The PRD domain of the Bacillus subtilis transcriptional regulator ManR poses a problem of mixed chemistry. At the site considered here, aromatic and aliphatic side chains on helices and loops lie among charged ones, so a binder must cover nonpolar surface while leaving nearby charges with either a partner or access to water. The binder is an antibody Fv. All structures and binding outcomes below are computational predictions, and none has been measured.

Target sequence: KFLHYEVDFVTKEIKSLQKKHSLYFTDETFESLLLHTLLMVRRIKMKQPISLSPKEMAAVKKKKEYQWTFACLQRLEPVFAIRFPEEEAVYLTLHILGGKVRYPLQ

Starting design: VH: QVQLVQSGAEVKKPGSSVKVSCKASGYTFTDYTISWVRQAPGQGLEYLGYIAPISGATNYNEKFKGRVTITADKSTSTAYMELSSLRSEDTAVYYCARTPLRPEDERNGNVWGQGTMVTVSS VL: DVVMTQSPLSLPVTLGQPASISCRSSQSVLKFVNDNRLNWFQQRPGQSPRRLIYKASNRASGVPDRFSGSGSGTDFTLKISRVEAEDVGVYYCMQDRYLPETFGQGTKLEIK

Numbering runs sequentially along each chain and follows no antibody scheme. Binder residues are marked heavy or light, and unmarked residues belong to the target. Each variant is built from, and compared with, the current lead, which at first is the starting design.

## Variant 1: heavy A52F

Heavy A52, in CDR-H2, rests its methyl group against target V79. What happens when heavy A52F puts an aromatic ring there?

Result: The variant ranks lower and is set aside. The ring reaches F9 and P78 as well as V79, but heavy A57 loses F80, heavy L101 loses V79, and heavy R102 comes near the like charge of K12. Making room for the ring appears to disturb the surrounding fit.

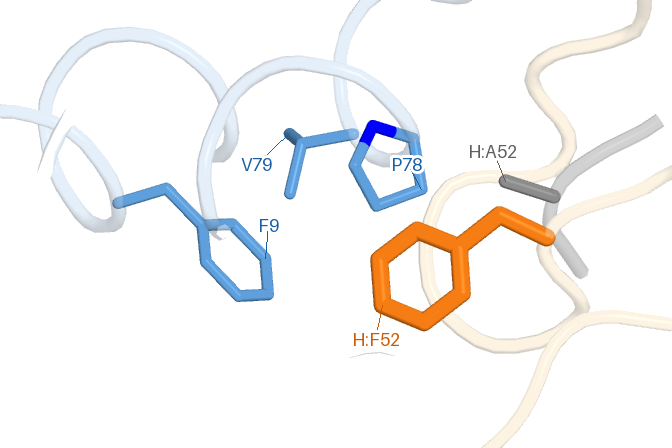
Heavy A52F with target F9, P78 and V79; in close-ups the old side chain is gray, the new one orange and target residues blue. These views use one predicted model apiece and draw its polar contacts as dashes; the discussion ignores those that don't recur across predictions.

## Variant 2: light D35N

Light D35, in CDR-L1, hydrogen bonds to Q74. Does removing its charge with light D35N matter?

Result: Predicted binding is essentially unchanged, and the lead keeps aspartate. Asparagine also bonds to Q74, suggesting that this contact needs no charge. Elsewhere, the salt bridge from heavy E62 to K47 is lost, while contacts with P78 and R75 appear.

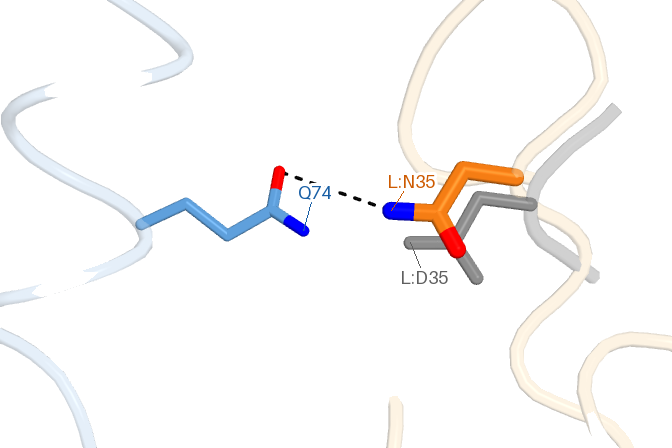
Light D35N beside target Q74.

## Variant 3: light K31R

Light K31, in CDR-L1, lies against F70 and forms a salt bridge with E77. How does light K31R, which keeps the positive charge, compare?

Result: This variant is expected to be a stronger binder and becomes the current lead. Arginine has the same partners, so the contacts alone do not explain the gain. Its broad, flat guanidinium group may pair with the carboxylate or lie along the ring more comfortably.

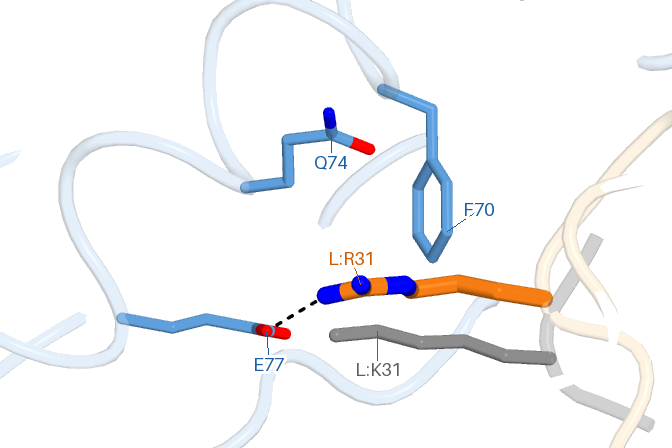
Light K31R with target F70, Q74 and E77.

## Variant 4: heavy S55F

Heavy S55, in CDR-H2, touches Y5 and hydrogen bonds to the backbone of V79. What follows when heavy S55F trades the hydroxyl for a ring?

Result: The substitution is predicted to stabilize the complex and joins light K31R in the lead. Phenylalanine nestles among Y5, F9 and V79, while heavy I54 gives up its contact with F9. Covering this hydrophobic patch probably repays the lost hydrogen bond.

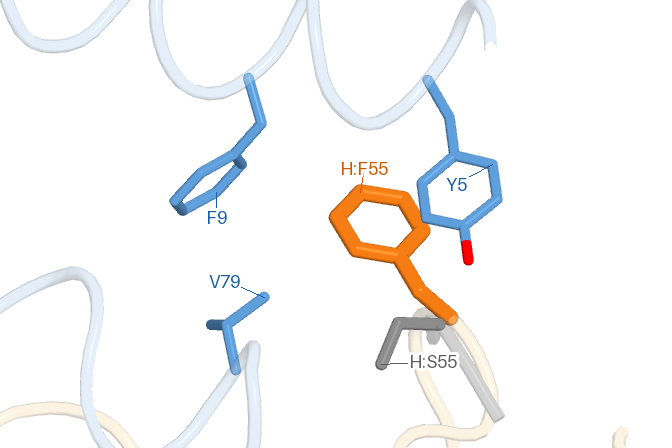
Heavy S55F with target Y5, F9 and V79.

## Variant 5: heavy R102N

Heavy R102, in CDR-H3, only grazes R75, another positive residue. What does the shorter, neutral side chain of heavy R102N do?

Result: It ranks level with the lead and is not kept. Asparagine finds no lasting partner, light R31 gains a hydrogen bond to Q74, and heavy A52 loses V79. The original arginine seems to contribute little either way.

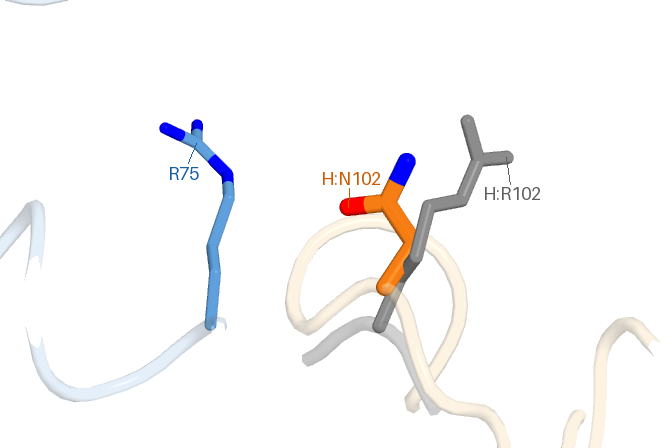
Heavy R102N near target R75.

## Variant 6: heavy A52F

Heavy A52 still touches V79 in a lead that now carries light K31R and heavy S55F. How does heavy A52F fare in this setting?

Result: It ranks far lower and is discarded. No reliable bound arrangement emerges, so there are no new contacts to interpret. One possibility is that the nearby ring of heavy F55 leaves even less room for added bulk.

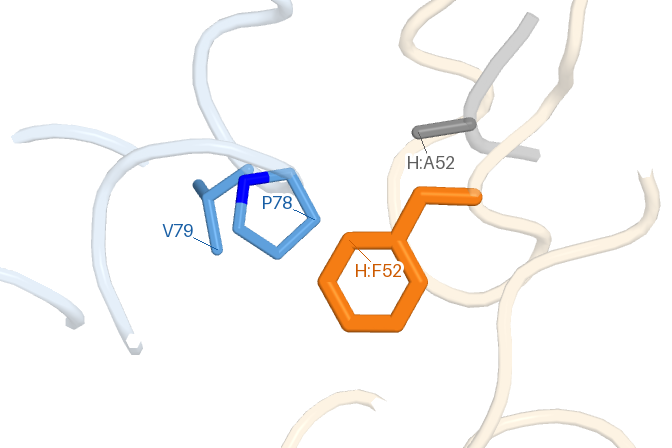
Heavy A52F with target P78 and V79.

## Variant 7: heavy I54G

Heavy I54, in CDR-H2, now leans on V79. What is the effect of removing its side chain with heavy I54G?

Result: The variant probably ranks lower, so isoleucine stays. Glycine makes no consistent contact, and heavy A52 and heavy L101 also part from V79, although light F32 picks up L73 and E86. Isoleucine may help hold the loops around V79, a job for which flexible glycine is poorly suited.

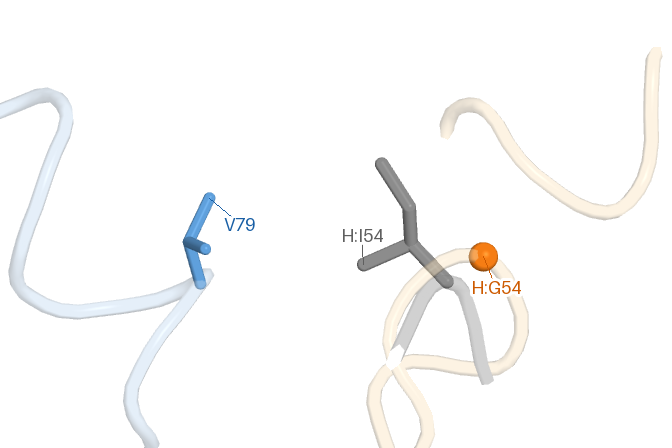
Heavy I54G beside target V79.

## Variant 8: light L99D

Light L99, in CDR-L3, sits against I82 and R83. What comes of placing a negative charge there with light L99D?

Result: The substitution is predicted to weaken binding and is dropped. Aspartate forms a salt bridge with R83 but loses I82. Since light E101 already pairs with R83, another acid may add too little to offset the lost hydrophobic contact and the cost of shedding water.

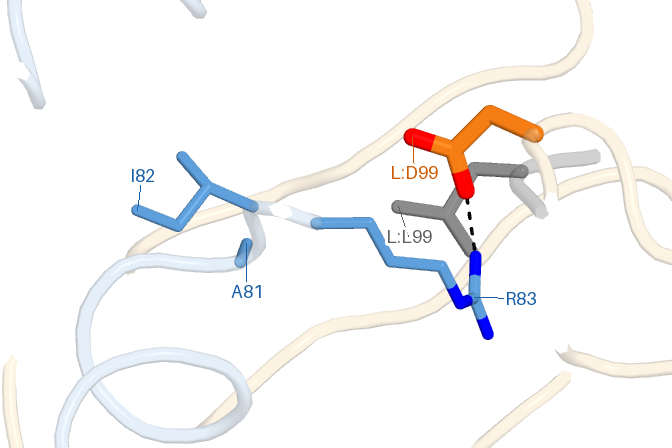
Light L99D with target A81, I82 and R83.

## Variant 9: light D35Q

In the current lead, light D35 makes only glancing contact with Q74. How does the longer, neutral side chain of light D35Q perform?

Result: It probably ranks lower, and the lead is unchanged. Glutamine hydrogen bonds to Q74, and heavy Y50 gains a bond to the backbone of E77. These gains do not explain the outcome, though fixing a more flexible side chain in place could carry a cost.

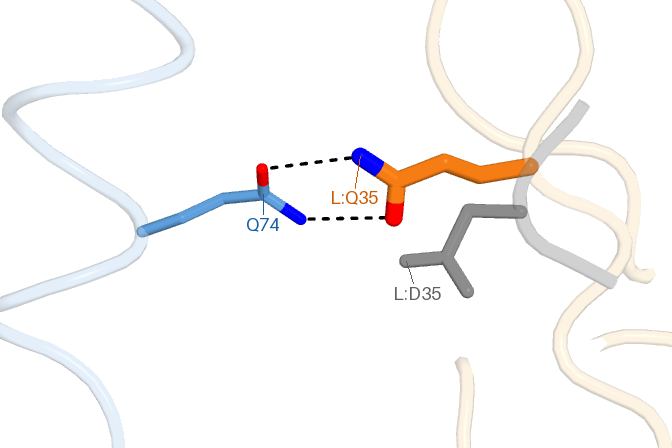
Light D35Q beside target Q74.

## Variant 10: heavy N110D

Heavy N110, in CDR-H3, has no persistent contact with the target. Does adding a charge through heavy N110D make a difference?

Result: The ranking hardly moves, and asparagine is retained. Aspartate likewise stays clear of the target, which probably explains the indifference. New backbone hydrogen bonds, from heavy Y50 to E77 and heavy N59 to A81, bring no evident advantage.

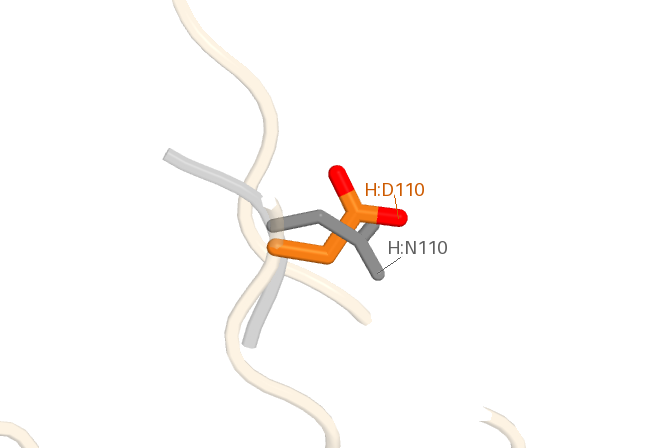
Heavy N110D, with no target residue close enough to be drawn.

## Variant 11: heavy L101W

Heavy L101, in CDR-H3, covers P78 and V79. What happens when heavy L101W supplies a larger hydrophobic surface?

Result: The variant is expected to be a much weaker binder and is rejected. Tryptophan touches R75 and P78 but not V79, and heavy A52 also loses V79. The rigid indole may be too bulky to settle here without displacing its neighbors.

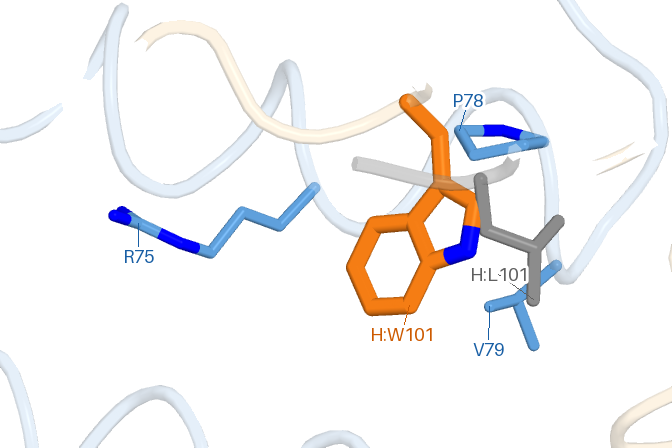
Heavy L101W with target R75, P78 and V79.

## Variant 12: light F32Y

Light F32, in CDR-L1, fits against Y66, Q67 and F70. What does the added hydroxyl of light F32Y do?

Result: It is predicted to destabilize the complex, so phenylalanine remains. Tyrosine keeps the same neighbors and adds a hydrogen bond to Q67, leaving the decline unexplained by contacts. Perhaps partly burying the hydroxyl costs more than that bond returns.

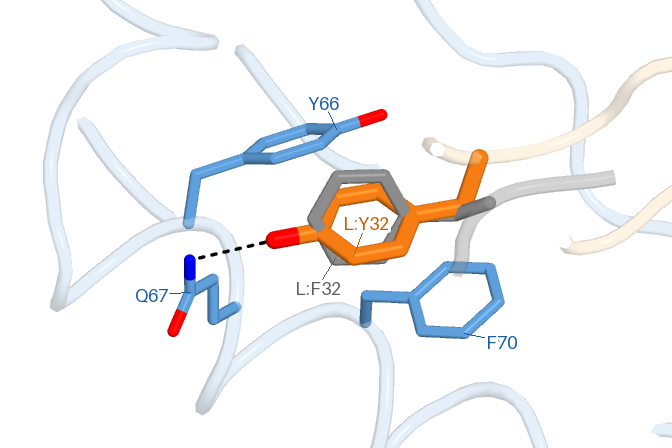
Light F32Y with target Y66, Q67 and F70.

## Variant 13: heavy L101M

Heavy L101 meets P78 and V79 with a branched side chain. How does the unbranched one of heavy L101M compare?

Result: This substitution is predicted to strengthen binding slightly and is carried into the lead. Methionine keeps P78 but not V79, while heavy Y50 gains a hydrogen bond to the backbone of E77. Tryptophan also loses V79, so methionine's slim, adaptable shape is a likelier explanation of their different outcomes than that contact.

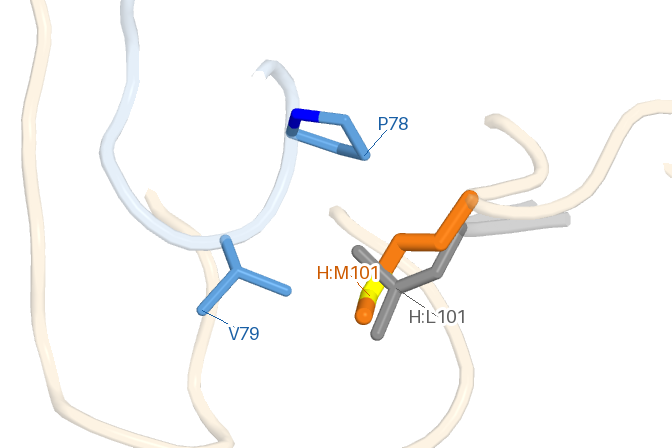
Heavy L101M with target P78 and V79.

## Variant 14: light Y98H

Light Y98, in CDR-L3, just brushes R83. Does the smaller ring of light Y98H change anything?

Result: Expected binding is about the same, and tyrosine stays. Histidine is just as marginal to R83, suggesting a peripheral position. Elsewhere, new contacts with L73, R75 and P78 may balance the loss of a salt bridge from heavy E104 to R75 and of light R31's contact with F70.

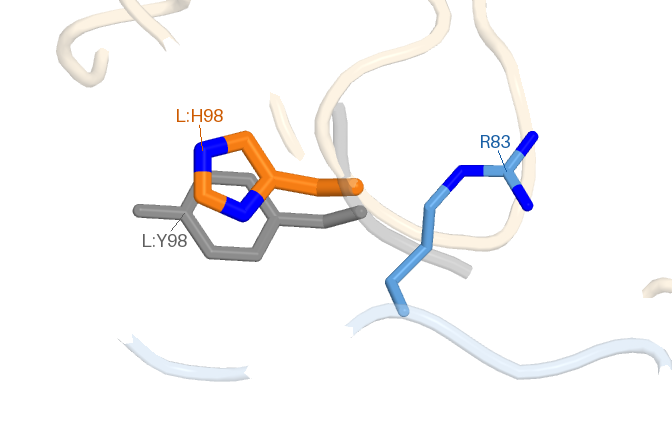
Light Y98H near target R83.

## Variant 15: heavy E104Q

Heavy E104, in CDR-H3, forms a salt bridge with R75. What happens when heavy E104Q neutralizes it?

Result: The variant ranks alongside the lead and is not adopted. Glutamine has no stable partner, while heavy Y50 gains a hydrogen bond to R83. The salt bridge may be worth little in competition with water, or small shifts elsewhere may compensate.

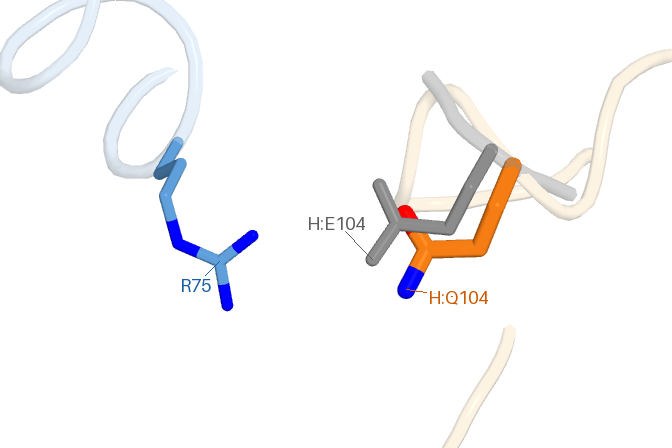
Heavy E104Q near target R75.

## Variant 16: heavy T58F

Heavy T58, in CDR-H2, lies at the edge of contact with A81. How does the larger side chain of heavy T58F fare?

Result: It ranks slightly lower, so threonine is kept. The ring engages A81 no more closely, while heavy I54 loses V79 and light F32 loses Y66. Despite new hydrogen bonds elsewhere, the bulk seems to shift the fit without covering useful surface.

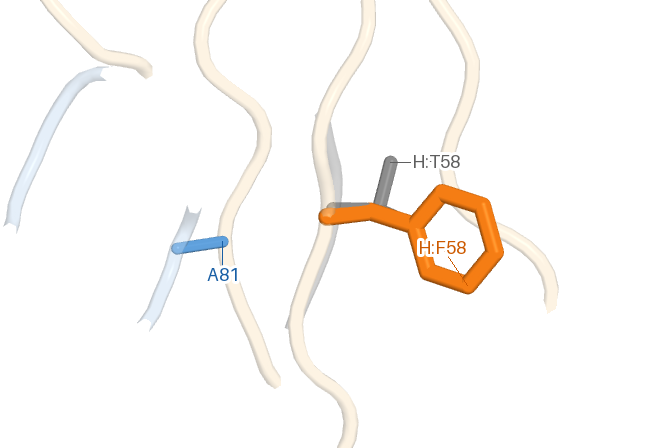
Heavy T58F near target A81.

## Variant 17: heavy A52V

Heavy A52 remains against V79. What does a modest enlargement, heavy A52V, do?

Result: Binding is predicted to weaken greatly, and alanine stays. The complex cannot be modelled with confidence, so the cause is uncertain. Together with the phenylalanine results, this suggests a space too tight even for a small branched side chain.

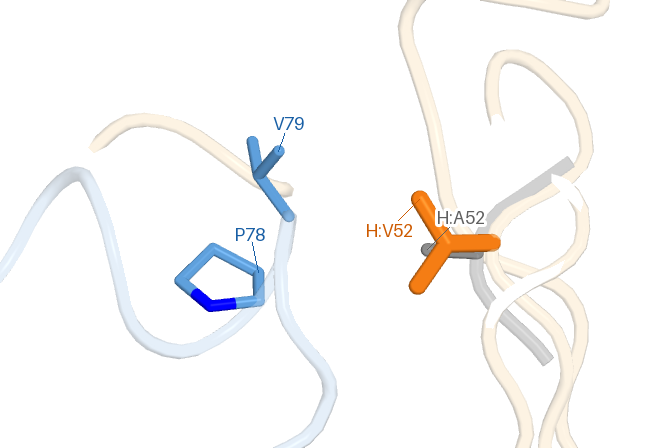
Heavy A52V with target P78 and V79.

## Variant 18: heavy A52I

Heavy A52I replaces the same methyl group beside V79 with a longer aliphatic branch. How does it compare with the lead?

Result: It ranks far lower and is not kept. Again, no trustworthy binding geometry is found. Every larger residue tried here does worse than alanine, which points to crowding as the likely cause.

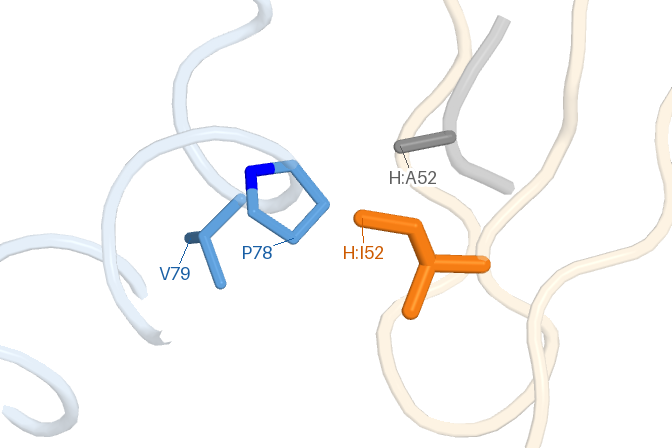
Heavy A52I with target P78 and V79.

## The resulting design

The best design overall combines heavy S55F/L101M with light K31R. It ranks far higher than the starting design, and its interface is predicted with moderate confidence.

Final design: VH: QVQLVQSGAEVKKPGSSVKVSCKASGYTFTDYTISWVRQAPGQGLEYLGYIAPIFGATNYNEKFKGRVTITADKSTSTAYMELSSLRSEDTAVYYCARTPMRPEDERNGNVWGQGTMVTVSS VL: DVVMTQSPLSLPVTLGQPASISCRSSQSVLRFVNDNRLNWFQQRPGQSPRRLIYKASNRASGVPDRFSGSGSGTDFTLKISRVEAEDVGVYYCMQDRYLPETFGQGTKLEIK

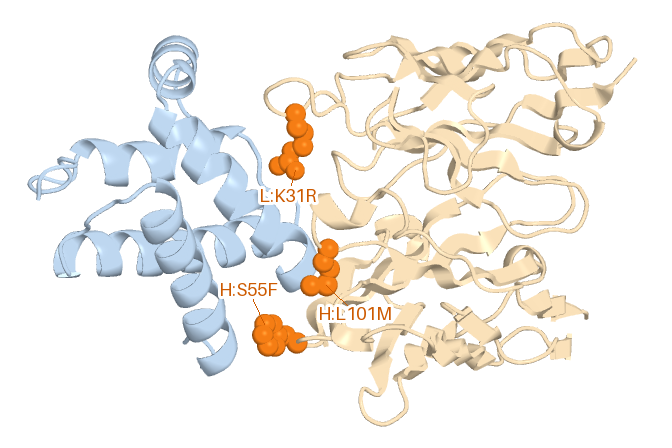
The whole final complex, with the target pale blue, the binder pale orange and side chains that differ from the start as orange spheres.

The predictions favor a closely fitted hydrophobic surface around target P78 and V79: small alanine at heavy 52, probably isoleucine at heavy 54, phenylalanine at heavy 55 to reach Y5 and F9, and methionine or, nearly as good, leucine at heavy 101. In the light chain they favor arginine at 31 against F70 and E77, phenylalanine at 32 against Y66, Q67 and F70, and leucine at 99 against I82 and R83. Heavy Y50, heavy A57, heavy E62, light D96 and light E101 also make modelled contacts, but no substitution tests them.

The predictions argue against enlarging heavy 52, placing a bulky ring at heavy 101 or, more mildly, heavy 58, and making light 32 or light 99 more polar, even when a hydrogen bond or salt bridge results. Charge changes at the periphery make little predicted difference. This target appears to reward nonpolar side chains of the proper size more than additional polar bonds.